Our starting design is a nanobody, modelled against a cupin type-2 domain-containing protein with its binding loops draped over the target's strands. All the structures and binding outcomes here are computed predictions, and none comes from an experiment.

Here is the target: MPLLNLADLADSLTATWKSRVLGEAGDCNIKVLKMDGQSSPAETHDYNEALIVISGALRLSVQGEEIAVAAGEMYLAPAGVPHAVAAGSHGVLVIVDPVGS

And here is the starting nanobody: EVQLVESGGGLVQPGGSLRLSCAASGFTFDDGSRIHWVRRAPGKGEELVARILLFGGSTYYADSVKGRFTISADISKNTAYLQMNSLRVEDTAVYYCARVSGVYYFGTSRPSAVHWGQGTLVTVSS

Folding the sequences together gives this model.
Amino acid sequence: MPLLNLADLADSLTATWKSRVLGEAGDCNIKVLKMDGQSSPAETHDYNEALIVISGALRLSVQGEEIAVAAGEMYLAPAGVPHAVAAGSHGVLVIVDPVGS
Amino acid sequence: EVQLVESGGGLVQPGGSLRLSCAASGFTFDDGSRIHWVRRAPGKGEELVARILLFGGSTYYADSVKGRFTISADISKNTAYLQMNSLRVEDTAVYYCARVSGVYYFGTSRPSAVHWGQGTLVTVSS
């Protein structure tokens, strides 16, 4: 069924910060995950990635600046730019990134 | 432990048909995994033939097999299939199924796991 409830799907996940693929659009995955308040080290990748907040907030640290991405907002993480999860995130995040093959 | 067992290979004449099966165990078929069919002809590298995203059923086919091959899955049997029609001599290869986990750690494009079957031989000759 192509109509998906993101909050319900996120509630069904057994862990935070692990995404599940929900579908494909072109060469991209569409994934959902649930967030909690833990932080993570900076990471960098060679592709652009969309981080779309459905509920709650994603807290990022990018090159020394903290960014809060609120529900209804998106951070388009650029290839080559390190970003880390800062403490205090919560809610539901949708990720759009390339399908690996 | 994840296991994949291919079956259905064999000898077939050009123009014929075969149906390959990939029976899976050790993971839930509805966890967002993909099943890939990959083939290797003698002396050649690997070619991704088809894949299916088990959640929602999205598919991909190599140009060399479009219109002739169909990938499908039966969730209740934990089995994926490759229906191969209008077979040609150049389809001769060992065919492997692979499971690519649909679970990703945040911040990576690498799936949490990839698993391979043992392969099944398909020979197309008159």

We number residues sequentially along each chain, without an antibody scheme. The binder's CDR3 pairs backbone to backbone with the target: Gly102, Tyr104 and Phe106 hydrogen-bond to target Val21, Ser19 and Trp17, respectively. The Phe106 ring also settles among hydrophobic target residues, including Leu33, Val85 and Ile95. From CDR1, Arg34 forms a salt bridge with target Glu24, while in CDR2, Leu53 rests against target Val21 and Gly23.

Each trial makes substitutions in the running best, which for now is this design.

## Trial 1: G32A+S112T

We begin with G32A+S112T, and the design ranks higher. In CDR1, Gly32 only grazes target Val21, whereas alanine, with its added methyl group, rests against target Arg20. In CDR3, Thr112 brushes target Lys18, where serine has no steady partner. Both may fill a little space at the interface, but other contacts shift too, and we cannot divide the credit. The pair carries forward.

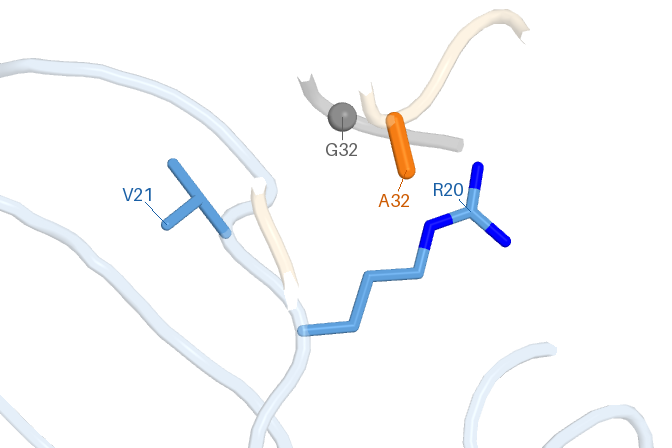
G32A beside target Arg20 and Val21, with the old side chain in gray, the new one in orange and target residues in blue. Here and below, any dashes link polar atoms that lie close in one sampled model; some don't hold up in repeat predictions, and the text doesn't count them.

## Trial 2: F106Y+T112R

With F106Y+T112R, computed binding goes down sharply. Tyr106 keeps the backbone bond and hydrophobic contacts of phenylalanine and adds a hydrogen bond to target Glu43, while Arg112 loses the light contact with target Lys18. Those contacts hardly explain such a fall. The hydroxyl may be costly to bury, or arginine may be unwelcome near a lysine. We keep neither.

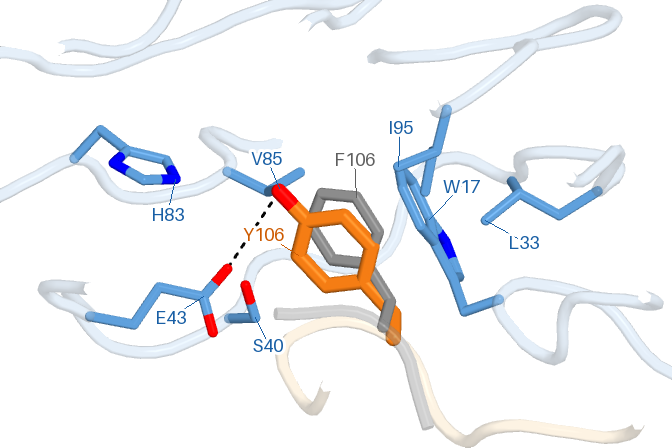
F106Y among target Trp17, Leu33, Glu43, Val85 and Ile95.

## Trial 3: F55V

F55V, in CDR2, ranks higher and becomes the running best. Phenylalanine lies against target Leu4 and Leu22, while the smaller valine only skims Leu22 and Gly23. Around it, binder Leu53 and Ser58 close in on target Glu24, although binder Arg51 loses its salt bridge there. Perhaps removing the bulky ring lets the rest of the loop sit more snugly.

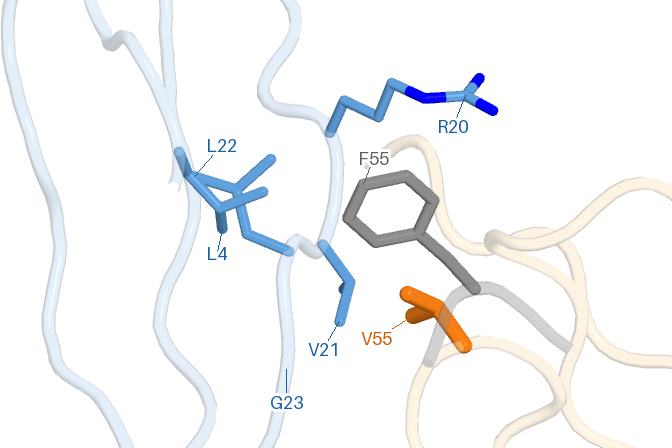
F55V near target Leu4, Leu22 and Gly23.

## Trial 4: T108S

T108S leaves the ranking essentially level. This CDR3 threonine makes only glancing contact with target Glu43, His45 and Tyr47, and serine retains just the one with His45. The missing methyl group seems to contribute little, and the running best keeps Thr108.

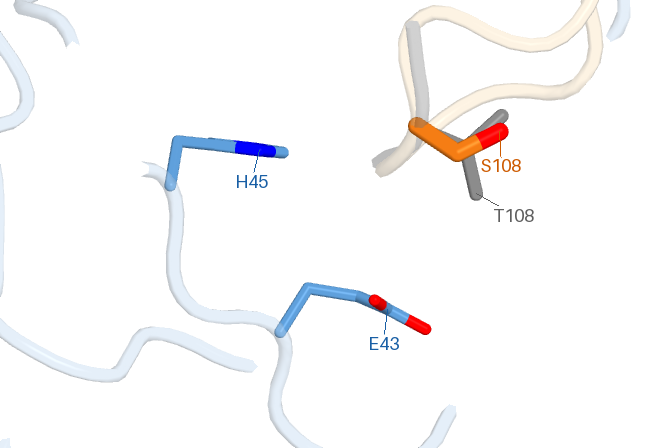
T108S beside target Glu43 and His45.

## Trial 5: G107S+T108N

Next comes G107S+T108N, and computed binding hardly moves. In the running best, the Gly107 backbone hydrogen-bonds to target His45. Serine preserves that bond and leans against target Glu43, while Asn108 is as loosely engaged as threonine. These small polar side chains appear tolerated beside the target's loop, but neither is carried forward.

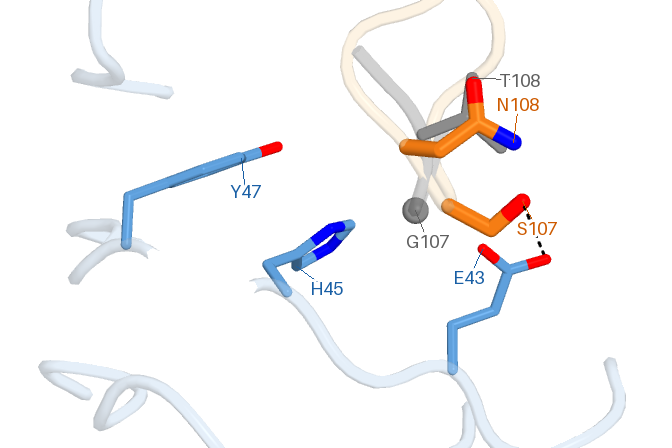
G107S+T108N alongside target Glu43, His45 and Tyr47.

## Trial 6: S109M

S109M ranks far lower. The CDR3 serine sits against target Tyr47, but with methionine the binder has no reliably predicted placement, so we cannot read new contacts. A long side chain may simply not fit where a short polar one does. Ser109 stays.

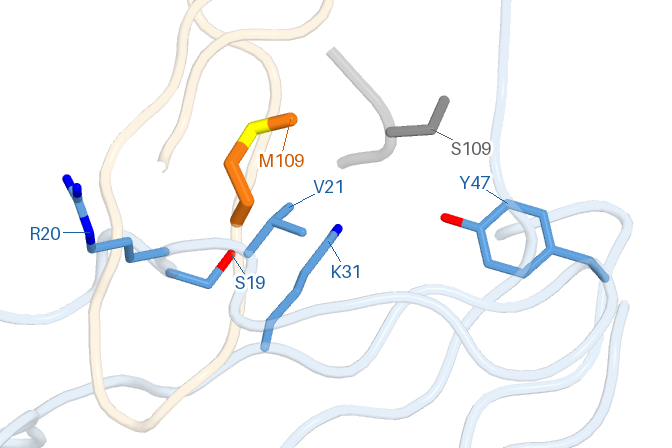
S109M laid onto the earlier design's pose, near target Val21, Lys31 and Tyr47.

## Trial 7: G107K

For G107K, the ranking is about the same. Lysine gives up the backbone bond to target His45 and reaches target Ser40, while binder Ser109 gains a hydrogen bond to target Tyr47. The gains and losses may roughly cancel, and we keep glycine.

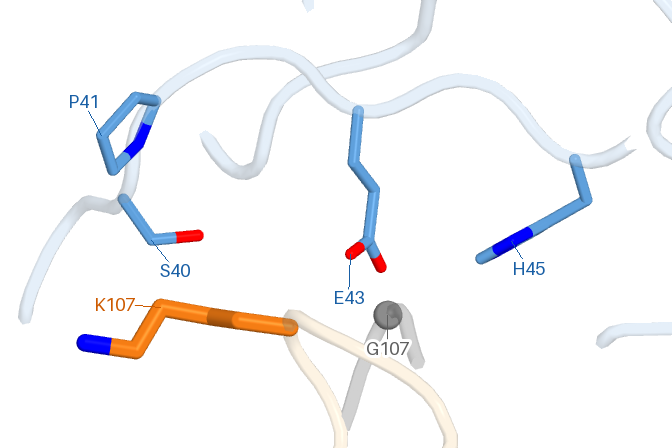
G107K with target Ser40, Pro41, Glu43 and His45.

## Trial 8: G102L+T112Y

G102L+T112Y sends computed binding steeply down. Beforehand, Gly102 pairs with the backbone of target Val21 and Thr112 brushes target Lys18; afterwards, the binder's position is uncertain. Leucine could crowd the backbone pairing, but both substitutions add bulk, so either could be responsible. Both are set aside.

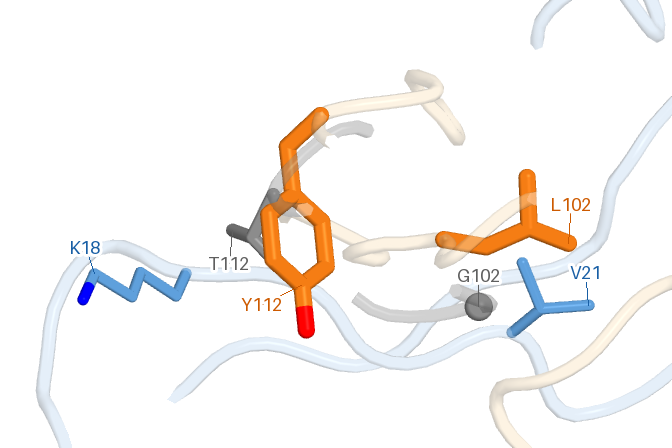
G102L+T112Y superimposed on the earlier design's pose, beside target Lys18 and Val21.

## Trial 9: S58F+G102E

The design with S58F+G102E ranks much lower, and the binder shifts on the target. Phe58 touches target Gly23 as well as serine's partner, Glu24. Glu102 loses the backbone bond to target Val21 and instead meets Asn29, Val99 and Gly100. Meanwhile, binder Tyr104 comes away from target Val21 and Lys31, and binder Phe106 from target Leu33. The new contacts apparently cannot compensate for a displaced CDR3, so the running best stands.

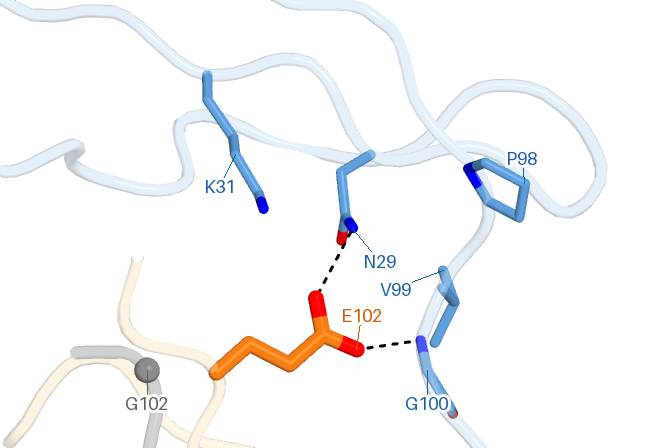
G102E near target Asn29, Val99 and Gly100, with the old binder laid onto the new pose.

## Trial 10: G107N

Computed binding holds steady with G107N. Asparagine retains the backbone bond to target His45 and adds hydrogen bonds to His45 and His83. Such bonds often just replace bonds to water, which may be why they bring no clear benefit. Gly107 remains.

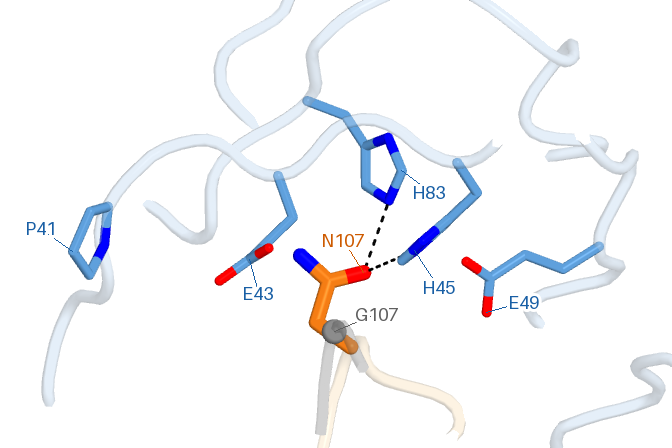
G107N among target Glu43, His45 and His83.

## Trial 11: L53I+T108A

L53I+T108A ranks far lower and is dropped. Leu53 normally covers target Val21, Gly23 and Glu24, while Thr108 only grazes the loop around target His45. The variant cannot be placed with confidence. Since position 108 has tolerated other substitutions, isoleucine is the likelier cause, though this pair cannot establish that.

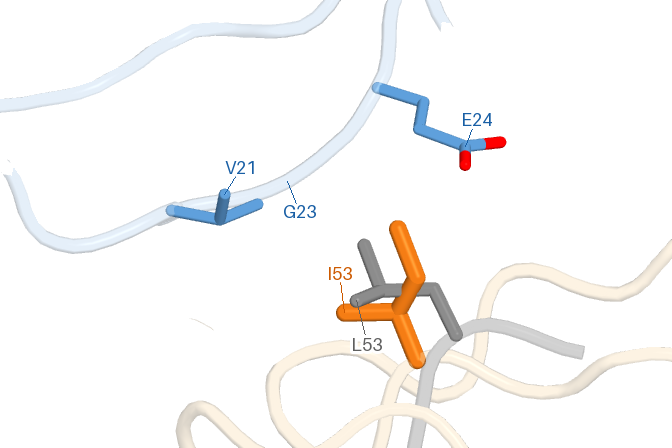
L53I against target Val21, Gly23 and Glu24.

## Trial 12: R51G+Y104K

Under R51G+Y104K, computed binding goes down a long way. Arg51 only lightly touches target Val99 and Gly100, but Tyr104 pairs with the backbone of target Ser19 and lies against Val21 and Lys31. No dependable arrangement emerges for the variant. Trading the ring for a positive charge near Lys31 could be costly, and glycine could also loosen CDR2. Neither goes forward.

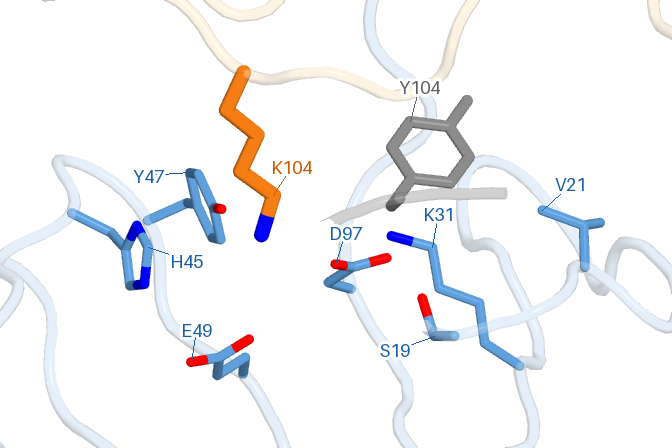
Y104K laid onto the earlier design's pose, near target Ser19, Val21 and Lys31.

## Trial 13: L53I

Now we see L53I alone, and it too ranks far lower. Leucine's fit over target Val21, Gly23 and Glu24 again gives way to an uncertain placement, so this substitution is damaging by itself. Isoleucine is the same size but branches closer to the backbone, which suggests that shape matters on this strand. We keep leucine.

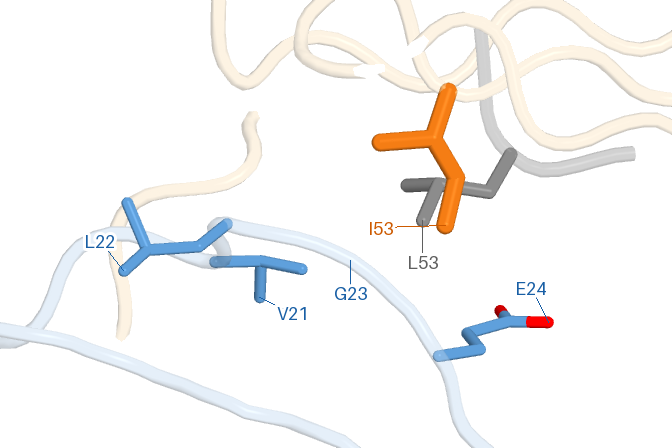
L53I beside target Val21, Leu22, Gly23 and Glu24.

## Trial 14: R34V+G102W

R34V+G102W brings a large drop in computed binding, and the model no longer settles on a clear complex. Valine cannot reproduce arginine's salt bridge to target Glu24 or its hydrogen bond to Asn29. Tryptophan puts a large ring where glycine pairs with target Val21. Either could explain the drop, and both are discarded.

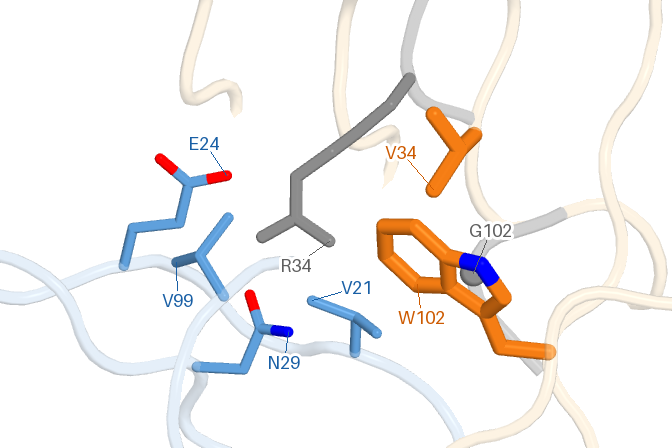
R34V+G102W with target Val21, Glu24, Asn29 and Val99.

## Trial 15: Y104R

Y104R ranks much lower than the running best. Tyrosine lies against target Val21 and Lys31, whereas arginine leaves us without trustworthy contacts to inspect. As in the lysine variant, a flexible, positive side chain replaces the ring, this time with no accompanying substitution. Lost packing or repulsion from Lys31 may be responsible. Tyr104 stays.

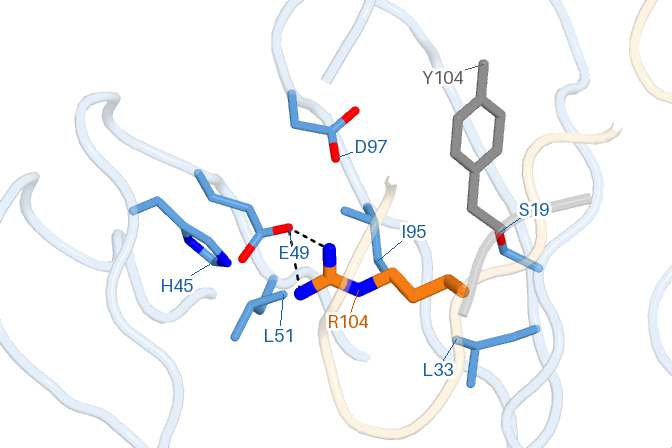
Y104R among target Ser19, Leu33, Glu49 and Asp97.

## Trial 16: S33D

With S33D, computed binding goes up, and we have a new running best. Neither serine nor aspartate makes steady contact with the target, so direct contacts do not explain the gain. Next door, however, binder Ala32 now rests against target Val21. Aspartate may help indirectly by adjusting how CDR1 sits.

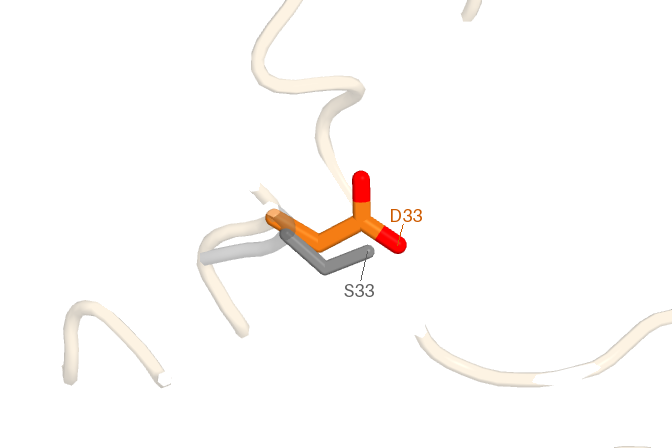
S33D, with no target residue close enough to be drawn.

## Trial 17: D30R

D30R ranks lower. This CDR1 aspartate forms a salt bridge with target Arg20, while arginine finds no lasting partner. Reversing the charge probably exchanges an attraction for a repulsion, and we retain Asp30.

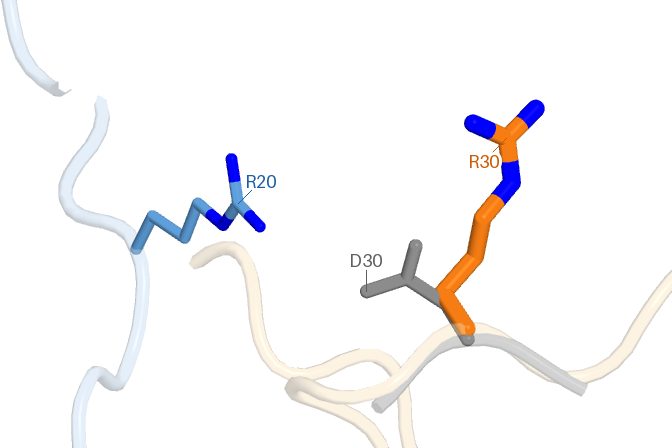
D30R near target Arg20.

## Trial 18: G102N

G102N takes computed binding sharply down. Asparagine keeps the backbone bond to target Val21 and even adds contact with Arg20. But binder Ala32 loses its hold on target Arg20 and Val21, and binder Thr112 parts from target Lys18. A side chain here seems to push its neighbours off the target, consistent with the poor showing of every variant that replaces Gly102. Glycine stays.

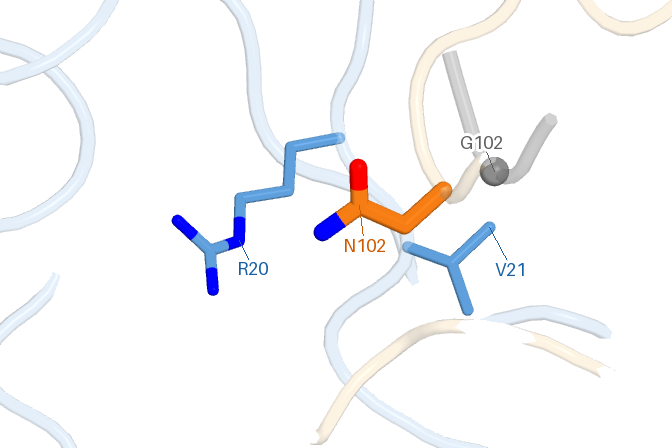
G102N beside target Arg20 and Val21.

## What the predictions favor

The best design overall carries G32A+S33D+F55V+S112T. It ranks far higher than the start, and its interface is predicted with confidence.

Its sequence is: EVQLVESGGGLVQPGGSLRLSCAASGFTFDDADRIHWVRRAPGKGEELVARILLVGGSTYYADSVKGRFTISADISKNTAYLQMNSLRVEDTAVYYCARVSGVYYFGTSRPTAVHWGQGTLVTVSS

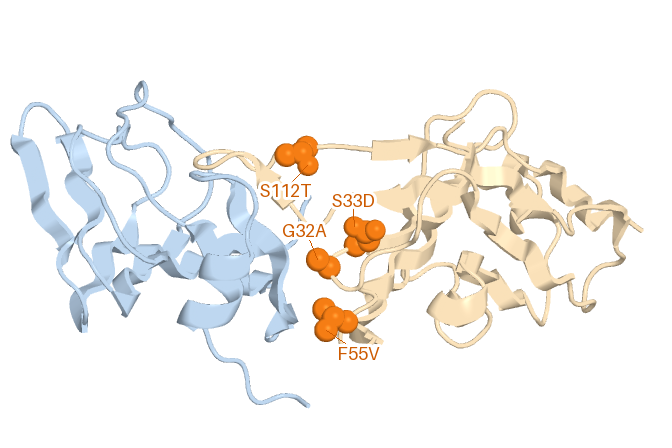
The whole final complex, with the target in pale blue, the binder in pale orange and side chains that differ from the start as orange spheres.

So what does this target want from a binder? The predictions favor a CDR3 that pairs with the backbone of target Trp17, Ser19 and Val21, using glycine at binder position 102, tyrosine at 104 and phenylalanine at 106 in the hydrophobic patch. Binder Val103, Tyr105 and Thr112 gather around target Lys18.

In CDR1, they favor complementary charges: Asp30 and Asp31 facing target Arg20, and Arg34 facing target Glu24, with a small Ala32 and an acidic Asp33 between them. In CDR2, they prefer leucine at 53, and valine over phenylalanine at 55.

Binder positions 107 and 108 accept several polar replacements without clear gain. What the predictions advise against is a side chain at 102, a positive charge at 30 or 104, isoleucine's early branch at 53, and methionine's length at 109.